# Changing a minibinder against a Vibrio ferredoxin-type protein

The target is a 2Fe-2S ferredoxin-type domain-containing protein from Vibrio.

Target sequence: MTVELVVNNKTNMVTKGESISDKAHSIEGAEFSCLKGKCGRCLVEVINGELGHLSNSELEFLKLMGLATDGKYRLLCQGIAKSNAVVRKF

Starting binder: MSDEEDEEFLRAMRAFVEYIKKNPKPPENPEEFVEFMEQQGLKLPPEELAEFYETYAEIFRKKKRREG

Predicted complex (target, then binder):
């Protein structure tokens, strides 16, 4: 089963329940580097949908940057493709 | 990178954020950031640290614009 991940108006199809980091090289519209939730390269705003539980490193990153920790901002590489989501590069 | 290296990185970043909050003139280039992080005991390659600086500086700049 696949879900739709839209990043900066670019549609990507990913397997439901799949870690987005496993597909990082094929995700159009996003930038990735460390894939460990600390470099900030994959930071996005969540416009619609959700990407699962925030990882500990992601939570610490968001706190350091002074950004909301309620899922409004995510490090895309730490996300899980649970349902359709629309995100926009920060 | 191990869990210990990730924790050392986060400690150093917390120190850096506190440093820039307290100083009227935060680091303006990656070399100052790299030196600060090395003084915290972090042993990452300088080019990797410079990349982190560029990303963090961009995030801070965008955040400042949004807050006014």
């Amino acid at each position: 089963m696949t879900v739709e991940l839209v990043v900066n108006n670019k549609t990507n199809m990913v397997t439901k329940g799949e870690s987005i980091s496993d597909k990082a090289h094929s995700i159009e519209g996003a930038e990735f580097s460390c894939l460990k939730g600390k470099c900030g390269r994959c930071l996005v705003e969540v416009i619609n949908g959700e990407l699962g539980h925030l990882s500990n490193s992601e939570l610490e990153f968001l706190k350091l940057m002074g950004l909301a920790t309620d899922g409004k901002y995510r490090l895309l590489c730490q996300g899980i493709a649970k349902s359709n989501a629309v995100v926009r590069k920060f | 990178m191990s869990d210990e290296e990730d924790e050392e990185f986060l400690r150093a970043m917390r120190a850096f954020v506190e440093y820039i909050k307290k100083n009227p003139k935060p680091p303006e280039n990656p070399e100052e950031f790299v030196e600060f992080m090395e003084q915290q005991g972090l042993k990452l390659p300088p080019e990797e640290l410079a990349e982190f600086y560029e990303t963090y500086a961009e995030i801070f700049r965008k955040k400042k614009r949004r807050e006014g």

All structures and outcomes here come from computation, not measurement.

## Phe9 to Lys, Ile59 to Lys, Arg66 to Lys

How do three new lysines affect the starting binder, the first parent?

Result: The mutant ranks lower, with no reliable pose. The parent's Ile59 lies against target Leu43, Phe61 and Met65, where burying a charge is probably costly, though the other changes may contribute.

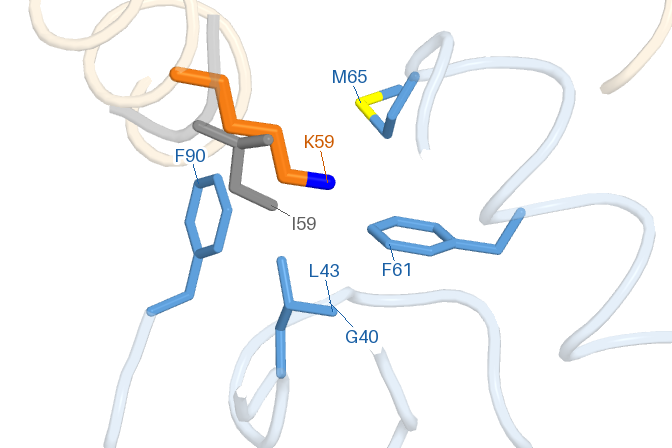
Ile59 to Lys, overlaid on the parent's pose (old side chain gray, new orange), with target Leu43, Phe61 and Met65 in blue. In every panel, a dashed line is a polar contact in that particular model; the text goes by what most predictions agree on, which may be fewer bonds.

## Met1 to Ser

Does the binder's first side chain matter?

Result: Predicted affinity is lower. Met1 rests on target Lys38 in the parent, but the mutant cannot be placed confidently, leaving the cause uncertain.

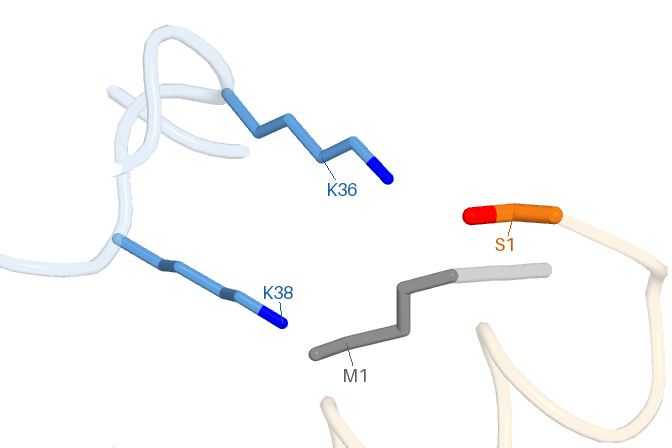
Met1 to Ser, overlaid on the parent's pose, near target Lys36 and Lys38.

## Glu51 to Lys, Phe52 to Leu, Arg66 to Tyr

What do these third-helix changes do?

Result: The rank is about the same, and the parent stays. Leu52 preserves contact with target Cys39. Tyr66 trades a salt bridge with target Glu45 for a hydrogen bond to target Lys72, while Lys51 sits near the like-charged target Arg41.

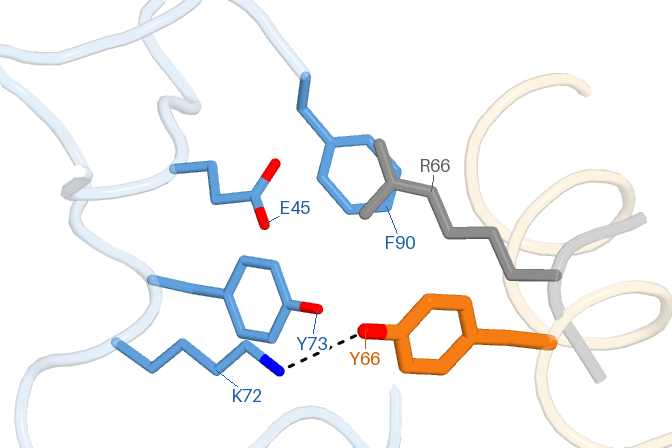
Arg66 to Tyr, with target Glu45 and Lys72.

## Leu10 to Ile, Thr55 to Ser, Lys63 to Met

How does this mutant compare?

Result: Predicted affinity is essentially unchanged, so nothing is kept. Ile10 still meets target Glu60, Ser55 hydrogen-bonds to the target backbone at Cys39 and Arg41, and Met63 retains contact with target Met65.

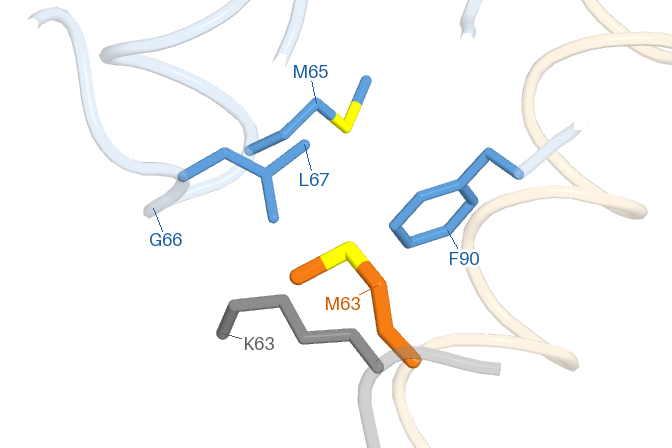
Lys63 to Met, with target Met65 and Phe90.

## Met13 to Leu, Lys43 to Arg, Thr55 to Ile, Tyr56 to Trp

What follows from these four changes?

Result: The modelled interface improves, making this the parent. Leu13 engages target Phe61 and Leu64, whereas methionine only grazes the latter. Ile55 lies against target Gly40 and Arg41. Trp56 keeps contact with target Phe61 and hydrogen-bonds to the target backbone at Cys39 instead of Lys38. Arg43 makes no lasting contact. Better nonpolar packing is plausible, but no change is isolated.

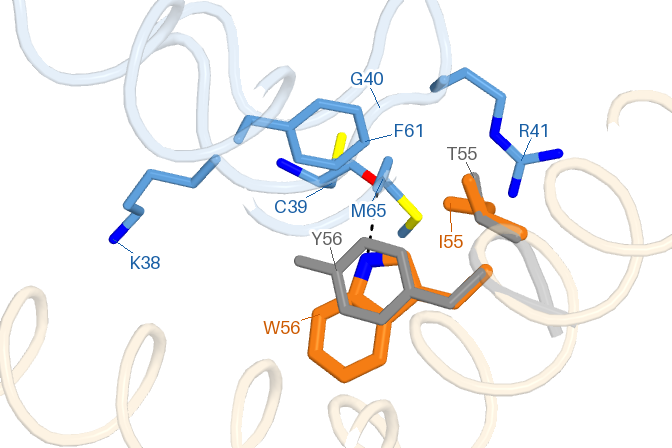
Tyr56 to Trp and Thr55 to Ile, with target Cys39, Arg41 and Phe61.

## Arg14 to Lys, Val17 to Ala, Ile59 to Tyr

How does resizing these side chains play out?

Result: The mutant ranks far lower and has no dependable pose. Tyrosine may crowd the nonpolar patch under binder Ile59, and losing Arg14 may disturb the salt bridge to target Glu60.

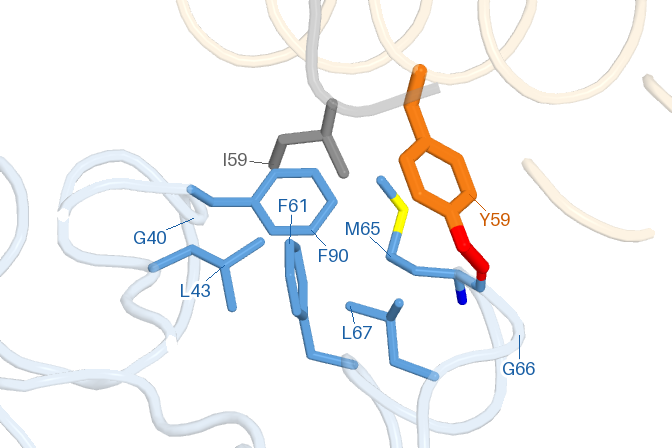
Ile59 to Tyr, with target Leu43, Phe61 and Met65.

## Phe9 to Met, Leu10 to Thr, Leu13 to Lys

What if the first helix becomes more polar?

Result: This is a poorer predicted binder. Lys13 forms a salt bridge with target Glu60 but gives up leucine's contacts with target Phe61 and Leu64, possibly a bad trade. Binder Trp56 also loses its hydrogen bond.

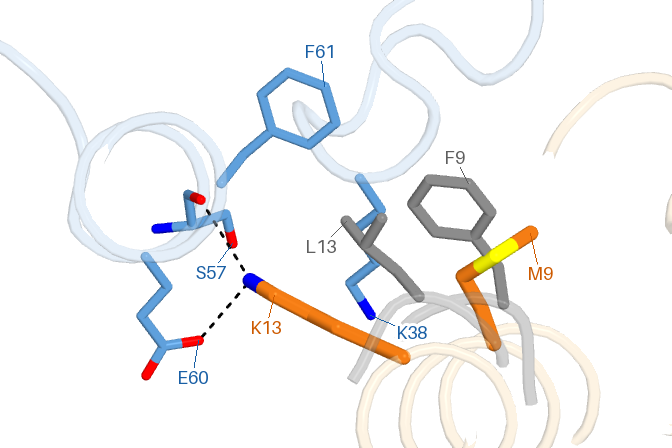
Leu13 to Lys and Phe9 to Met, with the parent overlaid on the new pose, near target Lys38, Glu60 and Phe61.

## Phe9 to Met, Pro24 to Gly, Phe52 to Leu

What comes of replacing two phenylalanines and a proline?

Result: The mutant ranks higher and becomes the parent. Met9 and Leu52 both stay on target Cys39, and Gly24 has no steady partner. Elsewhere, binder Asp6 gains a salt bridge with target Lys36, and binder Val17 settles against target Leu64, suggesting a subtle repositioning.

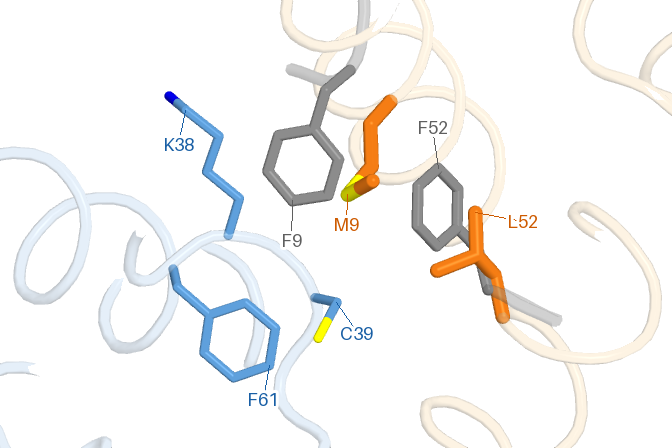
Phe9 to Met and Phe52 to Leu, with target Lys38 and Cys39.

## Trp56 to Leu, Lys62 to Phe, Arg66 to Gln

Is this third helix preferable to the parent's?

Result: The modelled interface deteriorates. Hydrogen bonds to the target backbone at Cys39 and Phe90 disappear, as does the salt bridge to target Glu45. Phe62 reaches target Tyr73, apparently without compensating.

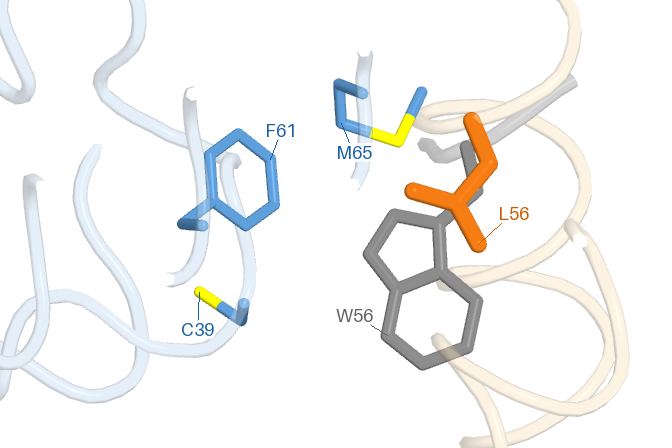
Trp56 to Leu, with target Cys39, Phe61 and Met65.

## Leu13 to Ser, Ile55 to Ala, Phe60 to Tyr

Where does this combination rank?

Result: It ranks lower. Ser13 only brushes target Leu64, Ala55 scarcely reaches target Arg41, and Tyr60 has no stable contact. Lost packing at the shortened side chains is a likely cause.

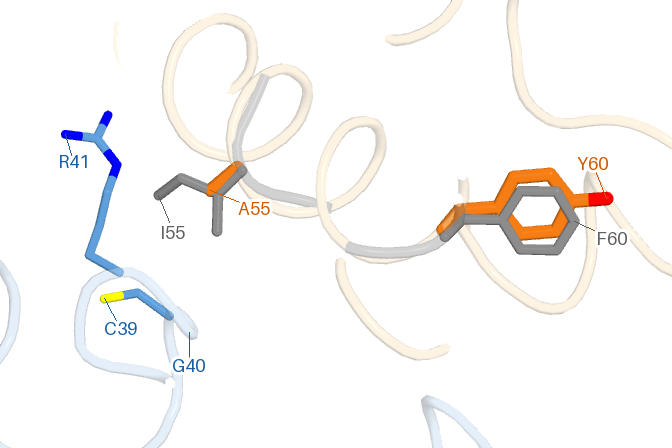
Ile55 to Ala and Phe60 to Tyr, with target Cys39, Gly40 and Arg41.

## Trp56 to Leu

What does this change do alone?

Result: Predicted affinity is lower. Leucine contacts target Phe61 and Met65 but lacks the ring NH to hydrogen-bond to the backbone of target Cys39. That bond, along with tryptophan's size, probably matters.

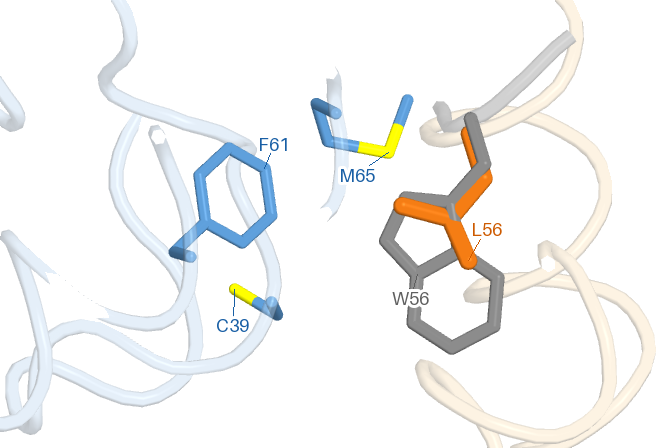
Trp56 to Leu beside target Cys39, Phe61 and Met65.

## Asp6 to Gly

What happens without this acidic side chain?

Result: Predicted affinity is higher, and Gly6 is carried forward. The salt bridge to target Lys36 goes, while binder Met1 gains contact with target Lys38. The contacts do not clearly explain the gain.

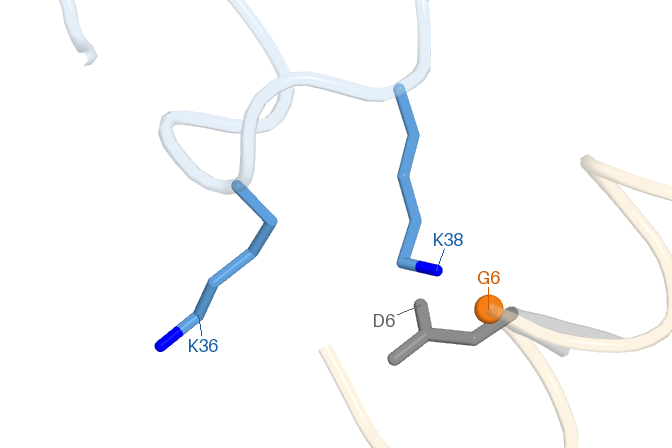
Asp6 to Gly, with target Lys36 and Lys38.

## Met1 to Ser, Leu10 to Thr, Phe36 to His

How do three polar replacements fare?

Result: The mutant is a better predicted binder and becomes the parent. Thr10 hydrogen-bonds to target Lys38, replacing leucine's contact with target Glu60, and binder Met9 gains target Cys34. Neither Ser1 nor His36 holds a contact. Ser1 and Thr10 each appear in earlier, lower-ranking mutants, so context seems important.

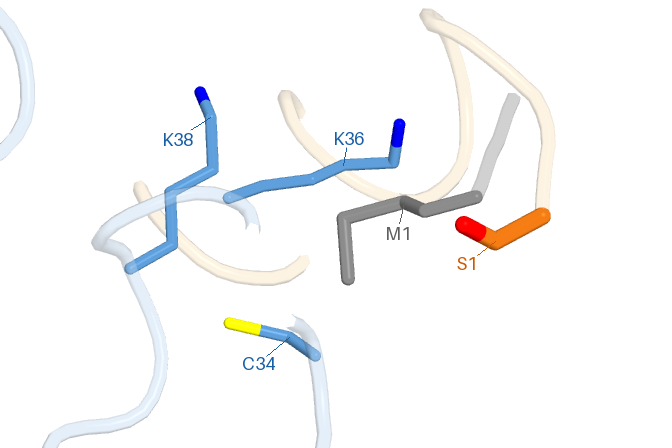
Met1 to Ser, with target Cys34, Lys36 and Lys38.

## Glu51 to Ile, Lys62 to Phe, Lys63 to Met, Arg66 to Phe

What if four charged residues become nonpolar?

Result: The modelled interface deteriorates sharply. Salt bridges to target Arg41 and Glu45 vanish, along with hydrogen bonds to the target backbone at Met65 and Phe90. These sites appear to favor polar partners.

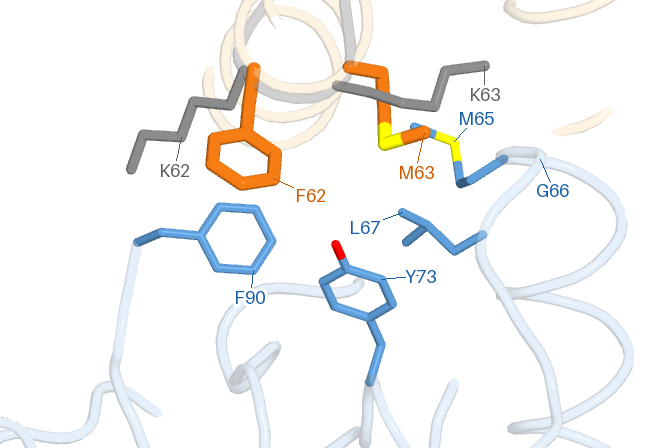
Lys63 to Met and Lys62 to Phe, with target Met65, Tyr73 and Phe90.

## Gly6 to Trp, Leu52 to Ile, Ile59 to Thr

How does the binder respond to these changes?

Result: Predicted affinity is far lower. Although Trp6 covers target Cys34, Lys36 and Lys38, Ile52 leaves target Cys39, and Thr59 loses target Leu43 and Phe61. The lost packing presumably outweighs the new.

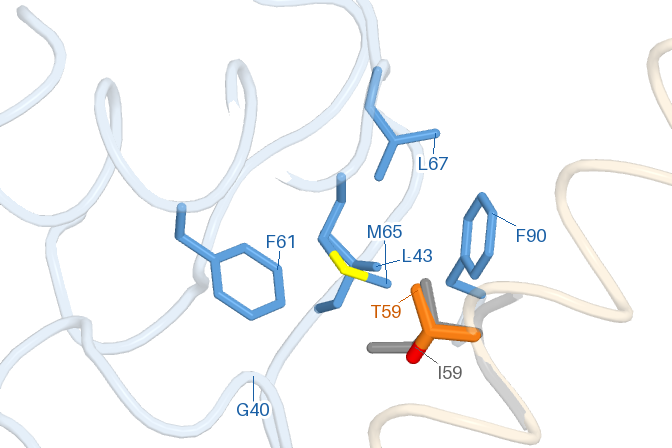
Ile59 to Thr, with target Leu43, Phe61 and Met65.

## Leu13 to Glu, Leu52 to Met, Arg66 to Gln

What does a more negative charge bring?

Result: This is a much poorer predicted binder. Glu13 loses target Leu64 and puts a charge against target Phe61, while Gln66 forfeits the salt bridge to target Glu45. Both may hurt; Met52 still contacts target Cys39.

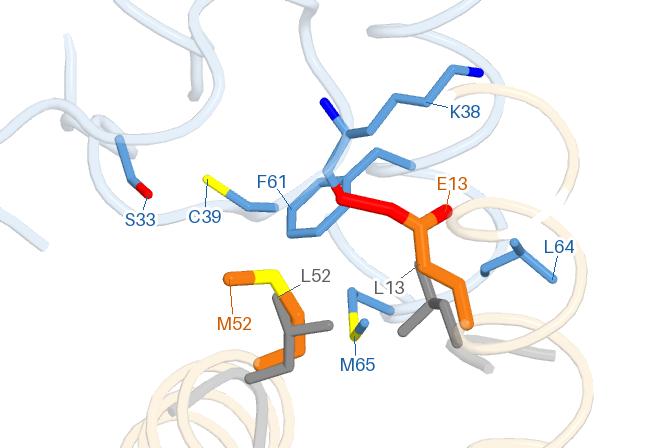
Leu13 to Glu and Leu52 to Met, with target Cys39, Phe61 and Leu64.

## Arg14 to Leu, Val17 to Lys, Lys62 to Tyr

Does this mutant displace the parent?

Result: No, it ranks far lower. Contacts with target Leu64 and Phe90 persist, but the salt bridge to target Glu60 and the hydrogen bond to target Phe90 go. Packing alone seems insufficient here.

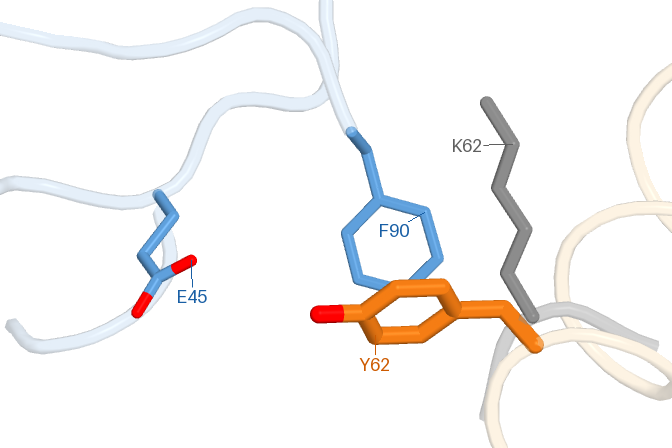
Lys62 to Tyr, with target Glu45 and Phe90.

## What the target wants

The best design is the mutant that adds Met1 to Ser, Leu10 to Thr and Phe36 to His to the changes kept before it. It ranks far above the start, with a confidently modelled interface.

Final binder: SSDEEGEEMTRALRAFVEYIKKNGKPPENPEEFVEHMEQQGLRLPPEELAELYEIWAEIFRKKKRREG

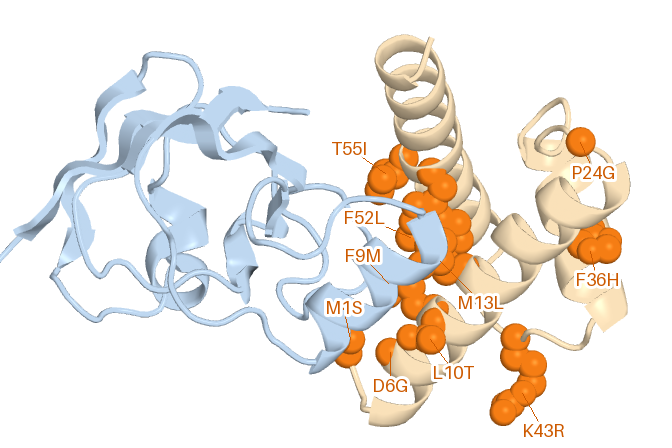
The final complex, with the target pale blue, the binder pale orange and side chains that differ from the start as orange spheres.

The predictions favor a nonpolar center: binder Leu13, Val17 and Ile59 over the target patch of Leu43, Phe61, Leu64 and Met65. Binder Met9, Leu52 and Ile55 cover the target loop around Cys39, where binder Trp56 adds a hydrogen bond to the backbone.

Around this center they favor polar partners: binder Arg14, Glu51 and Arg66 for salt bridges with target Glu60, Arg41 and Glu45, and binder Thr10, Lys62 and Lys63 for hydrogen bonds with target Lys38, Phe90 and Met65, respectively.

They disfavor charged or small residues at binder position 13, lysine, tyrosine or threonine at 59, leucine at 56, and stripping several polar contacts at once. Of these, only the position 56 preference is tested alone; the rest are inferred from combined changes.